# Shaping a nanobody against a helix-turn-helix regulator

The target is a helix-turn-helix transcriptional regulator from Phascolarctobacterium, or possibly one domain of it. The nanobody's site spans helices and neighboring loops.

Target sequence: MLLTINQTALALLMASKALTQGELLEQANISQAVIKRIQSGKPIKPVTVGKIASALNCTPAEIVA

Starting nanobody: QVQLVESGGGLVQAGGSLRLSCAASGSISDFYSMGWYRQAPGKQRELVATIDDDGDTDYADSVKGRFTISRDNAKNTVYLQMNSLKPEDTAVYYCRHVDYYYRGYTSYWGQGTQVTVSS

Folding the sequences together gives this model.
């Protein structure tokens, strides 16, 4: 099962924490390919959502469409 | 706590190959990822490759097709096979381990190993 990121929610969380895209990638230990997939609206694995949520100190529900 | 020991760096001619190793020890989470980063003098540290606890890999565009990350679960060791090396690959390479928690993460870094690619 794959999940789609709520890109608006993700952007707002990053803005609230003053994080750049580069800082998010480093904190979550994910590649630019993952971000490109998210930005294209393509779904990603639930575990990848979990890694992003952990890096943002939020829950997966807060960033899933 | 996780300790990381890198090895395998060195001097190599352009077009050559090197294999980096990163041995992890200590209390390793069930939800983690590992990766290799590099930092050239005067530049920001950049991601090179990642490998997840389920074995999925990902790469920076600049190394795709030339570098391969792999893991030996029995040894808790991650490898970076670097082929077709270019002078622009010259950098200190760092192994990183990230443990993920419900809210938050913990990151561990190795000491770094120098890779120098001469023309």

The structures and outcomes here are computational predictions, not measurements, with a model scoring each predicted interface. Numbering is sequential along each chain and follows no antibody scheme. The site lies within two target stretches, E26 to K36 and K45 to T59. Each design adds one nanobody mutation to the reference, the best design so far, and is compared with it.

## CDR3 against the target's helices and loops

Y100T replaces a CDR3 tyrosine that hydrogen-bonds to the backbone of target A28 and rests against A28, K51 and S54. The design scores far below the reference, and the model cannot place it reliably. Threonine keeps a hydroxyl but is probably too short to bridge the two target stretches.

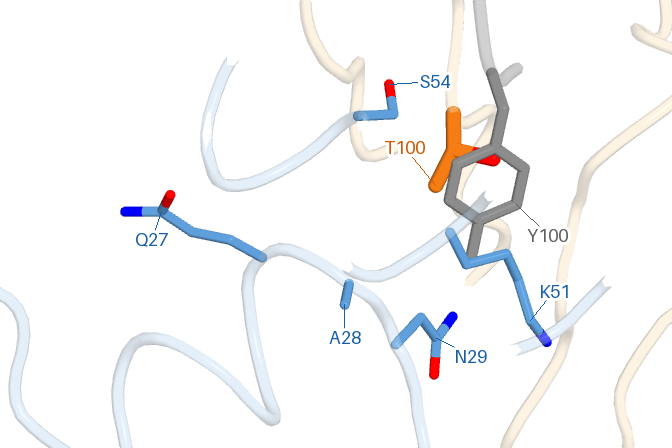
Y100T near target A28, K51 and S54, with the old side chain gray, the new one orange and target residues blue. Each close-up shows one of several predicted models, with close polar atoms joined by dashes; only those that persist from model to model count as bonds in the text.

V98L lengthens a CDR3 side chain that touches target N29. The calculation disfavors it and gives no dependable binding geometry. Leucine may fit this space less well than the compact valine.

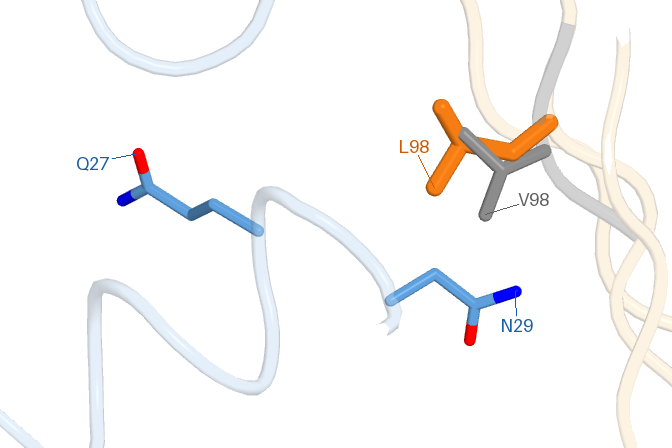
V98L beside target Q27 and N29.

## The CDR2 aspartates

D52Y puts an aromatic ring in place of an aspartate that forms a salt bridge with target K51. It is expected to reduce affinity sharply. The new contacts are uncertain, but lost charge pairing and added bulk could both contribute.

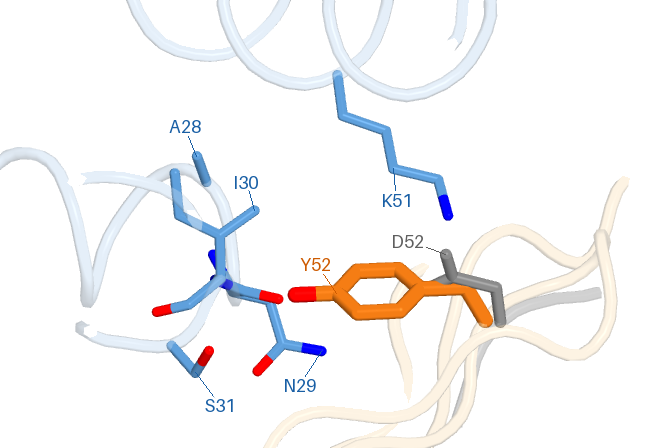
D52Y laid onto the reference pose, near target N29, I30 and K51.

Next door, D53Q changes an aspartate with no steady target contact. This design scores above the reference and takes its place. Q53 only grazes target V47, while nanobody D58 gains a hydrogen bond to the backbone of target S31, so the benefit may be indirect.

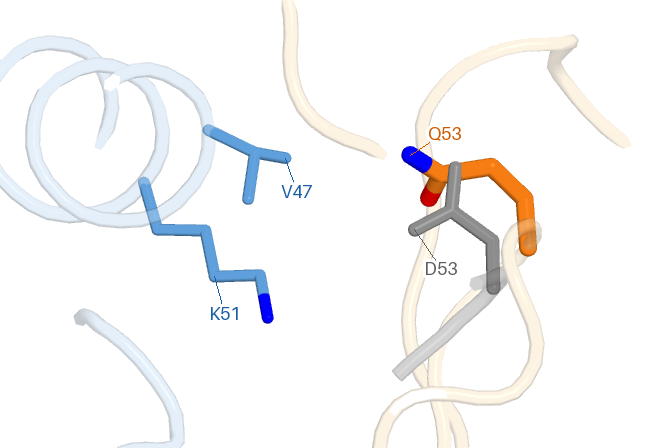
D53Q with target V47 and K51.

With D53Q carried forward, D52T swaps the partner of target K51 for a small, neutral residue. By the model, it is much less likely to bind. The salt bridge is gone, and T52 merely brushes target V47. Since small and large replacements both fare badly, the missing negative charge is the likely common cause.

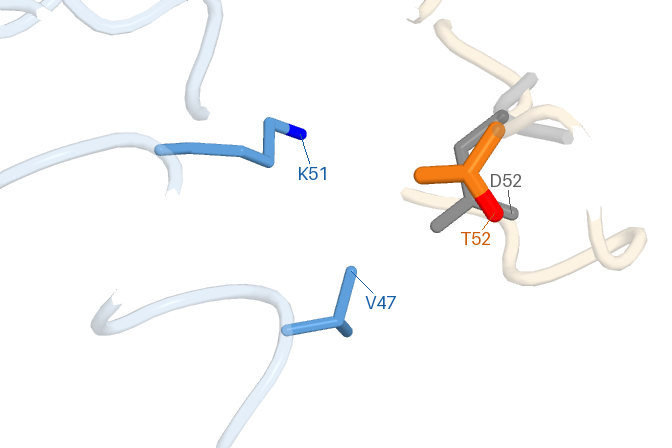
D52T with target V47 and K51.

## Around target E26 and N29

R96N shortens a CDR3 arginine that lies against target E26 and hydrogen-bonds to its backbone. The result scores below the reference. N96 bonds to target N29 instead. Elsewhere, nanobody S33 settles against that same asparagine, and nanobody Y37 and Y105 gain hydrogen bonds to the target's E26 backbone and Q27, respectively. These additions apparently cannot replace arginine's reach and charge.

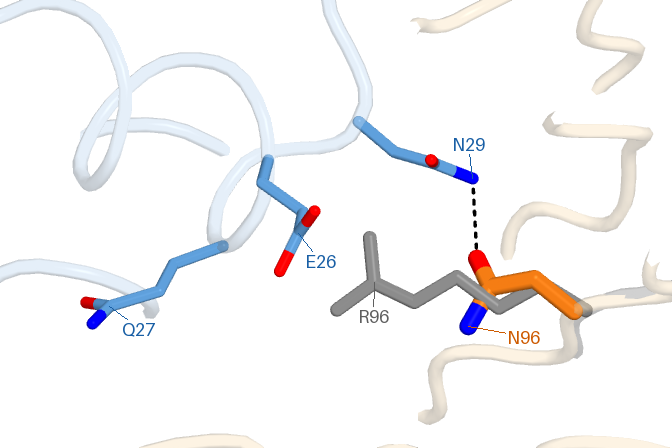
R96N among target E26, Q27 and N29.

In CDR1, S33F replaces a serine hydrogen-bonded to target N29. The calculation strongly disfavors it, leaving the complex poorly defined. Phenylalanine cannot make that bond and may crowd the target loop.

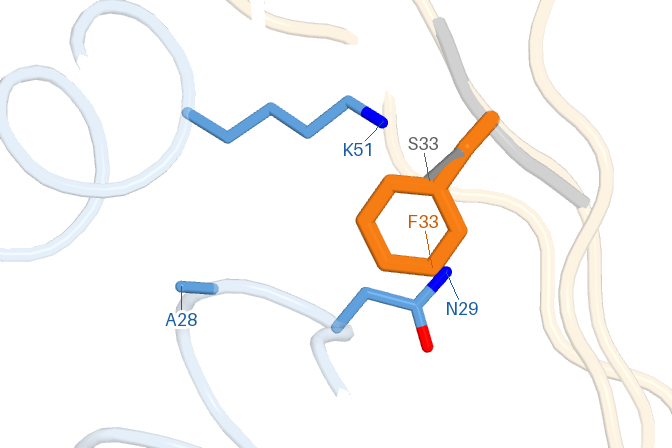
S33F overlaid on the reference pose, near target A28, N29 and K51.

## CDR3 along target S54 and A55

Y105W enlarges a ring that contacts target Q27 and A55. A large drop in affinity is predicted. W105 touches the same residues, but the backbone hydrogen bond between nanobody G104 and target S54 disappears. The larger ring may push the loop out of alignment.

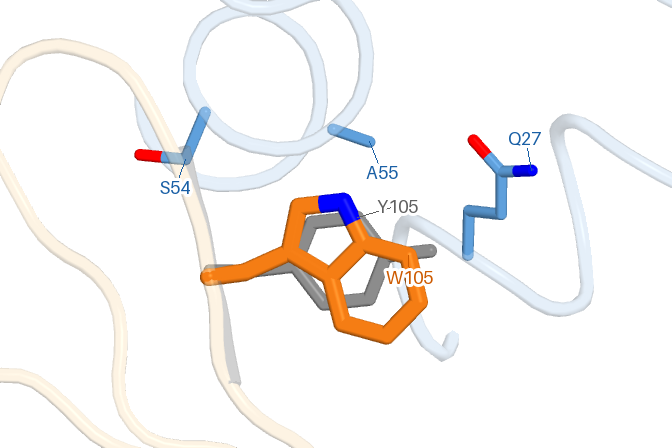
Y105W beside target Q27, S54 and A55.

Y100W makes the same exchange at the tyrosine that bonds to the target's A28 backbone and leans on K51 and S54. It scores far below the reference, with no trustworthy placement. Aromatic character alone seems insufficient, as tryptophan has a different shape and lacks the hydroxyl.

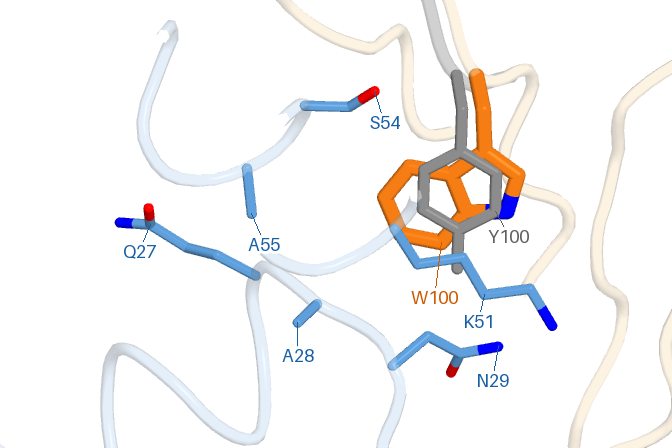
Y100W among target A28, K51 and S54.

Y105L trades the ring contacting target Q27 and A55 for a branched aliphatic side chain. The calculation favors this design, which becomes the reference. L105 sits against target S54 and A55. Nanobody R96 gains a hydrogen bond to the backbone of target Q27, and the backbone of nanobody M34 gains one to target N29, although nanobody D58 loses its bond to the target S31 backbone. Taken with Y105W, this suggests that a smaller hydrophobic residue lets the surrounding interface fit better.

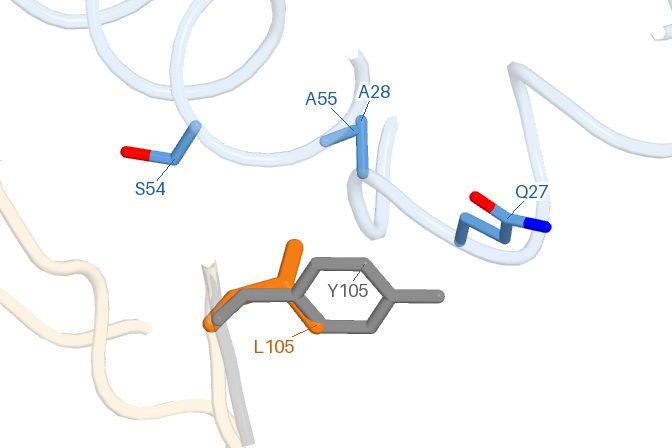
Y105L near target Q27, S54 and A55.

On the D53Q/Y105L background, Y100A trims to a methyl group the side chain linking the target's A28 backbone with K51 and S54. Binding becomes far less likely by the model, which finds no convincing arrangement. Alanine presumably supplies neither the hydrogen bond nor the ring's packing surface.

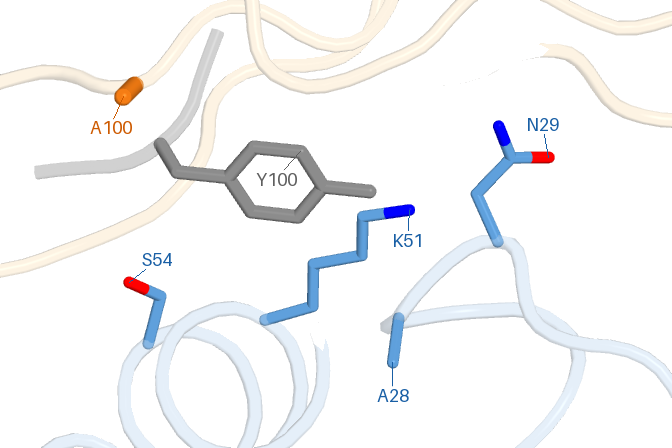
Y100A superimposed on the reference pose, with target A28, K51 and S54.

G104Y adds a large side chain to a glycine whose backbone hydrogen-bonds to that of target S54. The mutation is expected to enhance affinity and joins the reference. Y104 keeps a backbone bond to target S54, while nanobody R103 now bonds through its own backbone to target N57 and touches T59. The bond from nanobody M34 to target N29 is lost. The new ring has no clear target contact, so it may help by restricting the flexibility that glycine gives the loop.

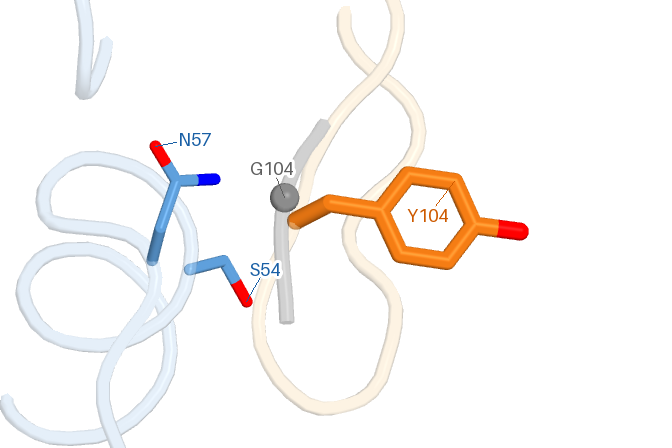
G104Y beside target S54 and N57.

Added to D53Q/G104Y/Y105L, Y100P replaces the tyrosine still contacting target A28, K51 and S54. The design is heavily disfavored by the calculation, and its orientation is unresolved. Like the other replacements here, proline lacks the hydroxyl-tipped ring, and it may also distort the backbone.

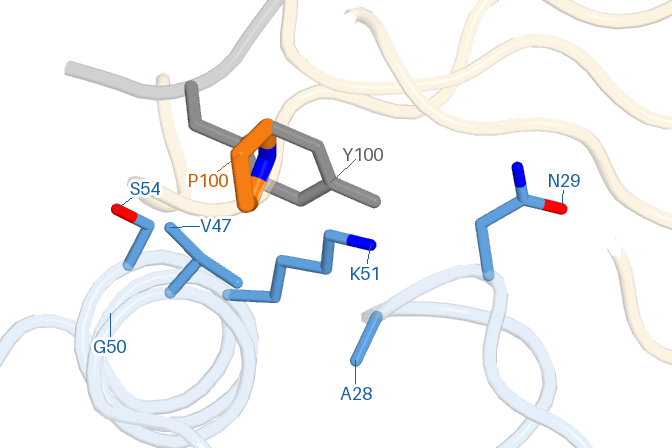
Y100P laid onto the reference pose, near target A28, K51 and S54.

## CDR1 and the base of CDR3

S33M exchanges the serine bonded to target N29 for a long, flexible side chain. It scores far below the reference and yields no reliable contacts. As with phenylalanine, the likely problem is nonpolar bulk where a small hydroxyl fits.

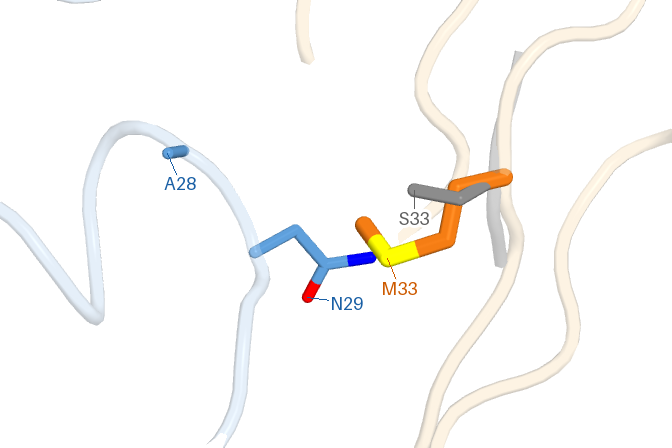
S33M overlaid on the reference pose, beside target A28 and N29.

R96F replaces the arginine that now hydrogen-bonds to the backbones of both target E26 and Q27. Predicted affinity falls steeply, and the model settles on no clear complex. Both asparagine and phenylalanine lack a long, positively charged hydrogen-bond donor, which plausibly suits the backbone carbonyls near the end of this target helix.

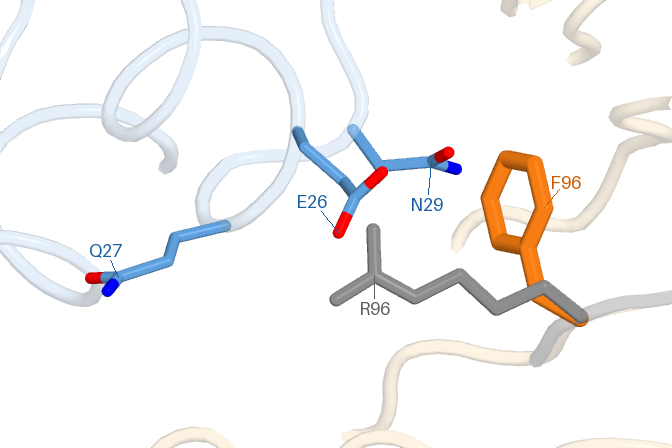
R96F superimposed on the reference pose, with target E26, Q27 and N29.

M34S shrinks a CDR1 methionine that has only a glancing contact with target N29. By the model, the design is much less likely to bind, and its placement is uncertain. So slight a contact does not explain the result. This methionine usually points into a nanobody's core, so serine may weaken the support for CDR1.

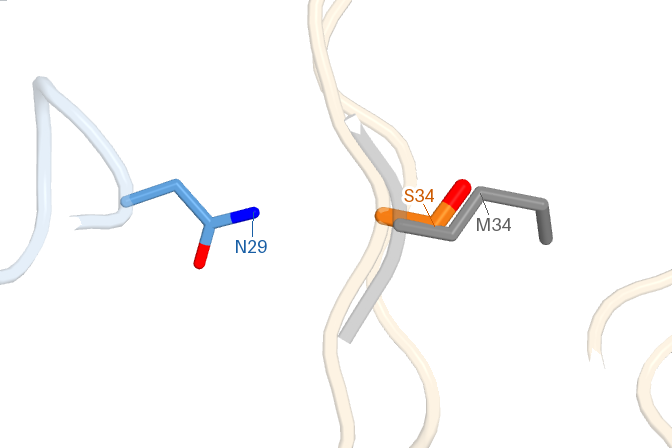
M34S near target N29.

## The interface as a whole

The best design overall is D53Q/G104Y/Y105L. It scores far above the starting nanobody, and its interface is predicted with confidence.

Final nanobody: QVQLVESGGGLVQAGGSLRLSCAASGSISDFYSMGWYRQAPGKQRELVATIDQDGDTDYADSVKGRFTISRDNAKNTVYLQMNSLKPEDTAVYYCRHVDYYYRYLTSYWGQGTQVTVSS

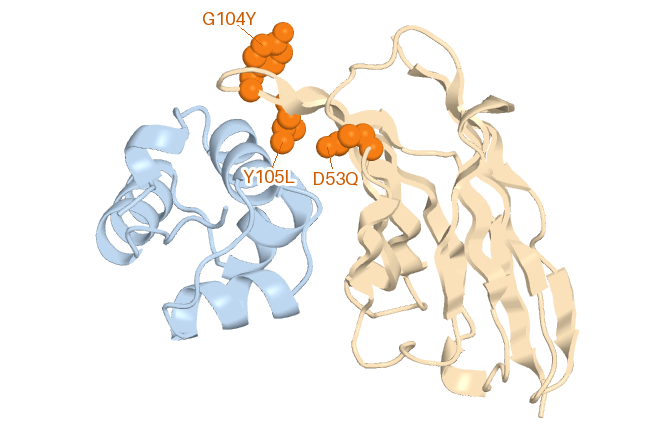
The final complex, with the target pale blue, the nanobody pale orange and the D53Q/G104Y/Y105L side chains as orange spheres.

The predictions favor a binder that keeps tyrosine at 100 to bridge target A28, K51 and S54, and a negative charge at 52 for target K51. They also favor arginine at 96 for the target's E26 and Q27 backbones, with a small polar serine at 33 and a compact valine at 98 around target N29. Methionine is preferred to serine at 34, perhaps for structural support.

Other modelled contacts are untested by mutation. Nanobody F31 covers target V47, G50 and K51, while nanobody R45 and D56 form salt bridges with target E26 and K45, respectively.

The predicted gains come from glutamine at 53, tyrosine at 104 and leucine at 105, all of which preserve CDR3's backbone bonds to target S54. The calculations argue against bulk at 33, leucine at 98, tryptophan at 105, and giving up the tyrosine at 100 or the charges at 52 and 96.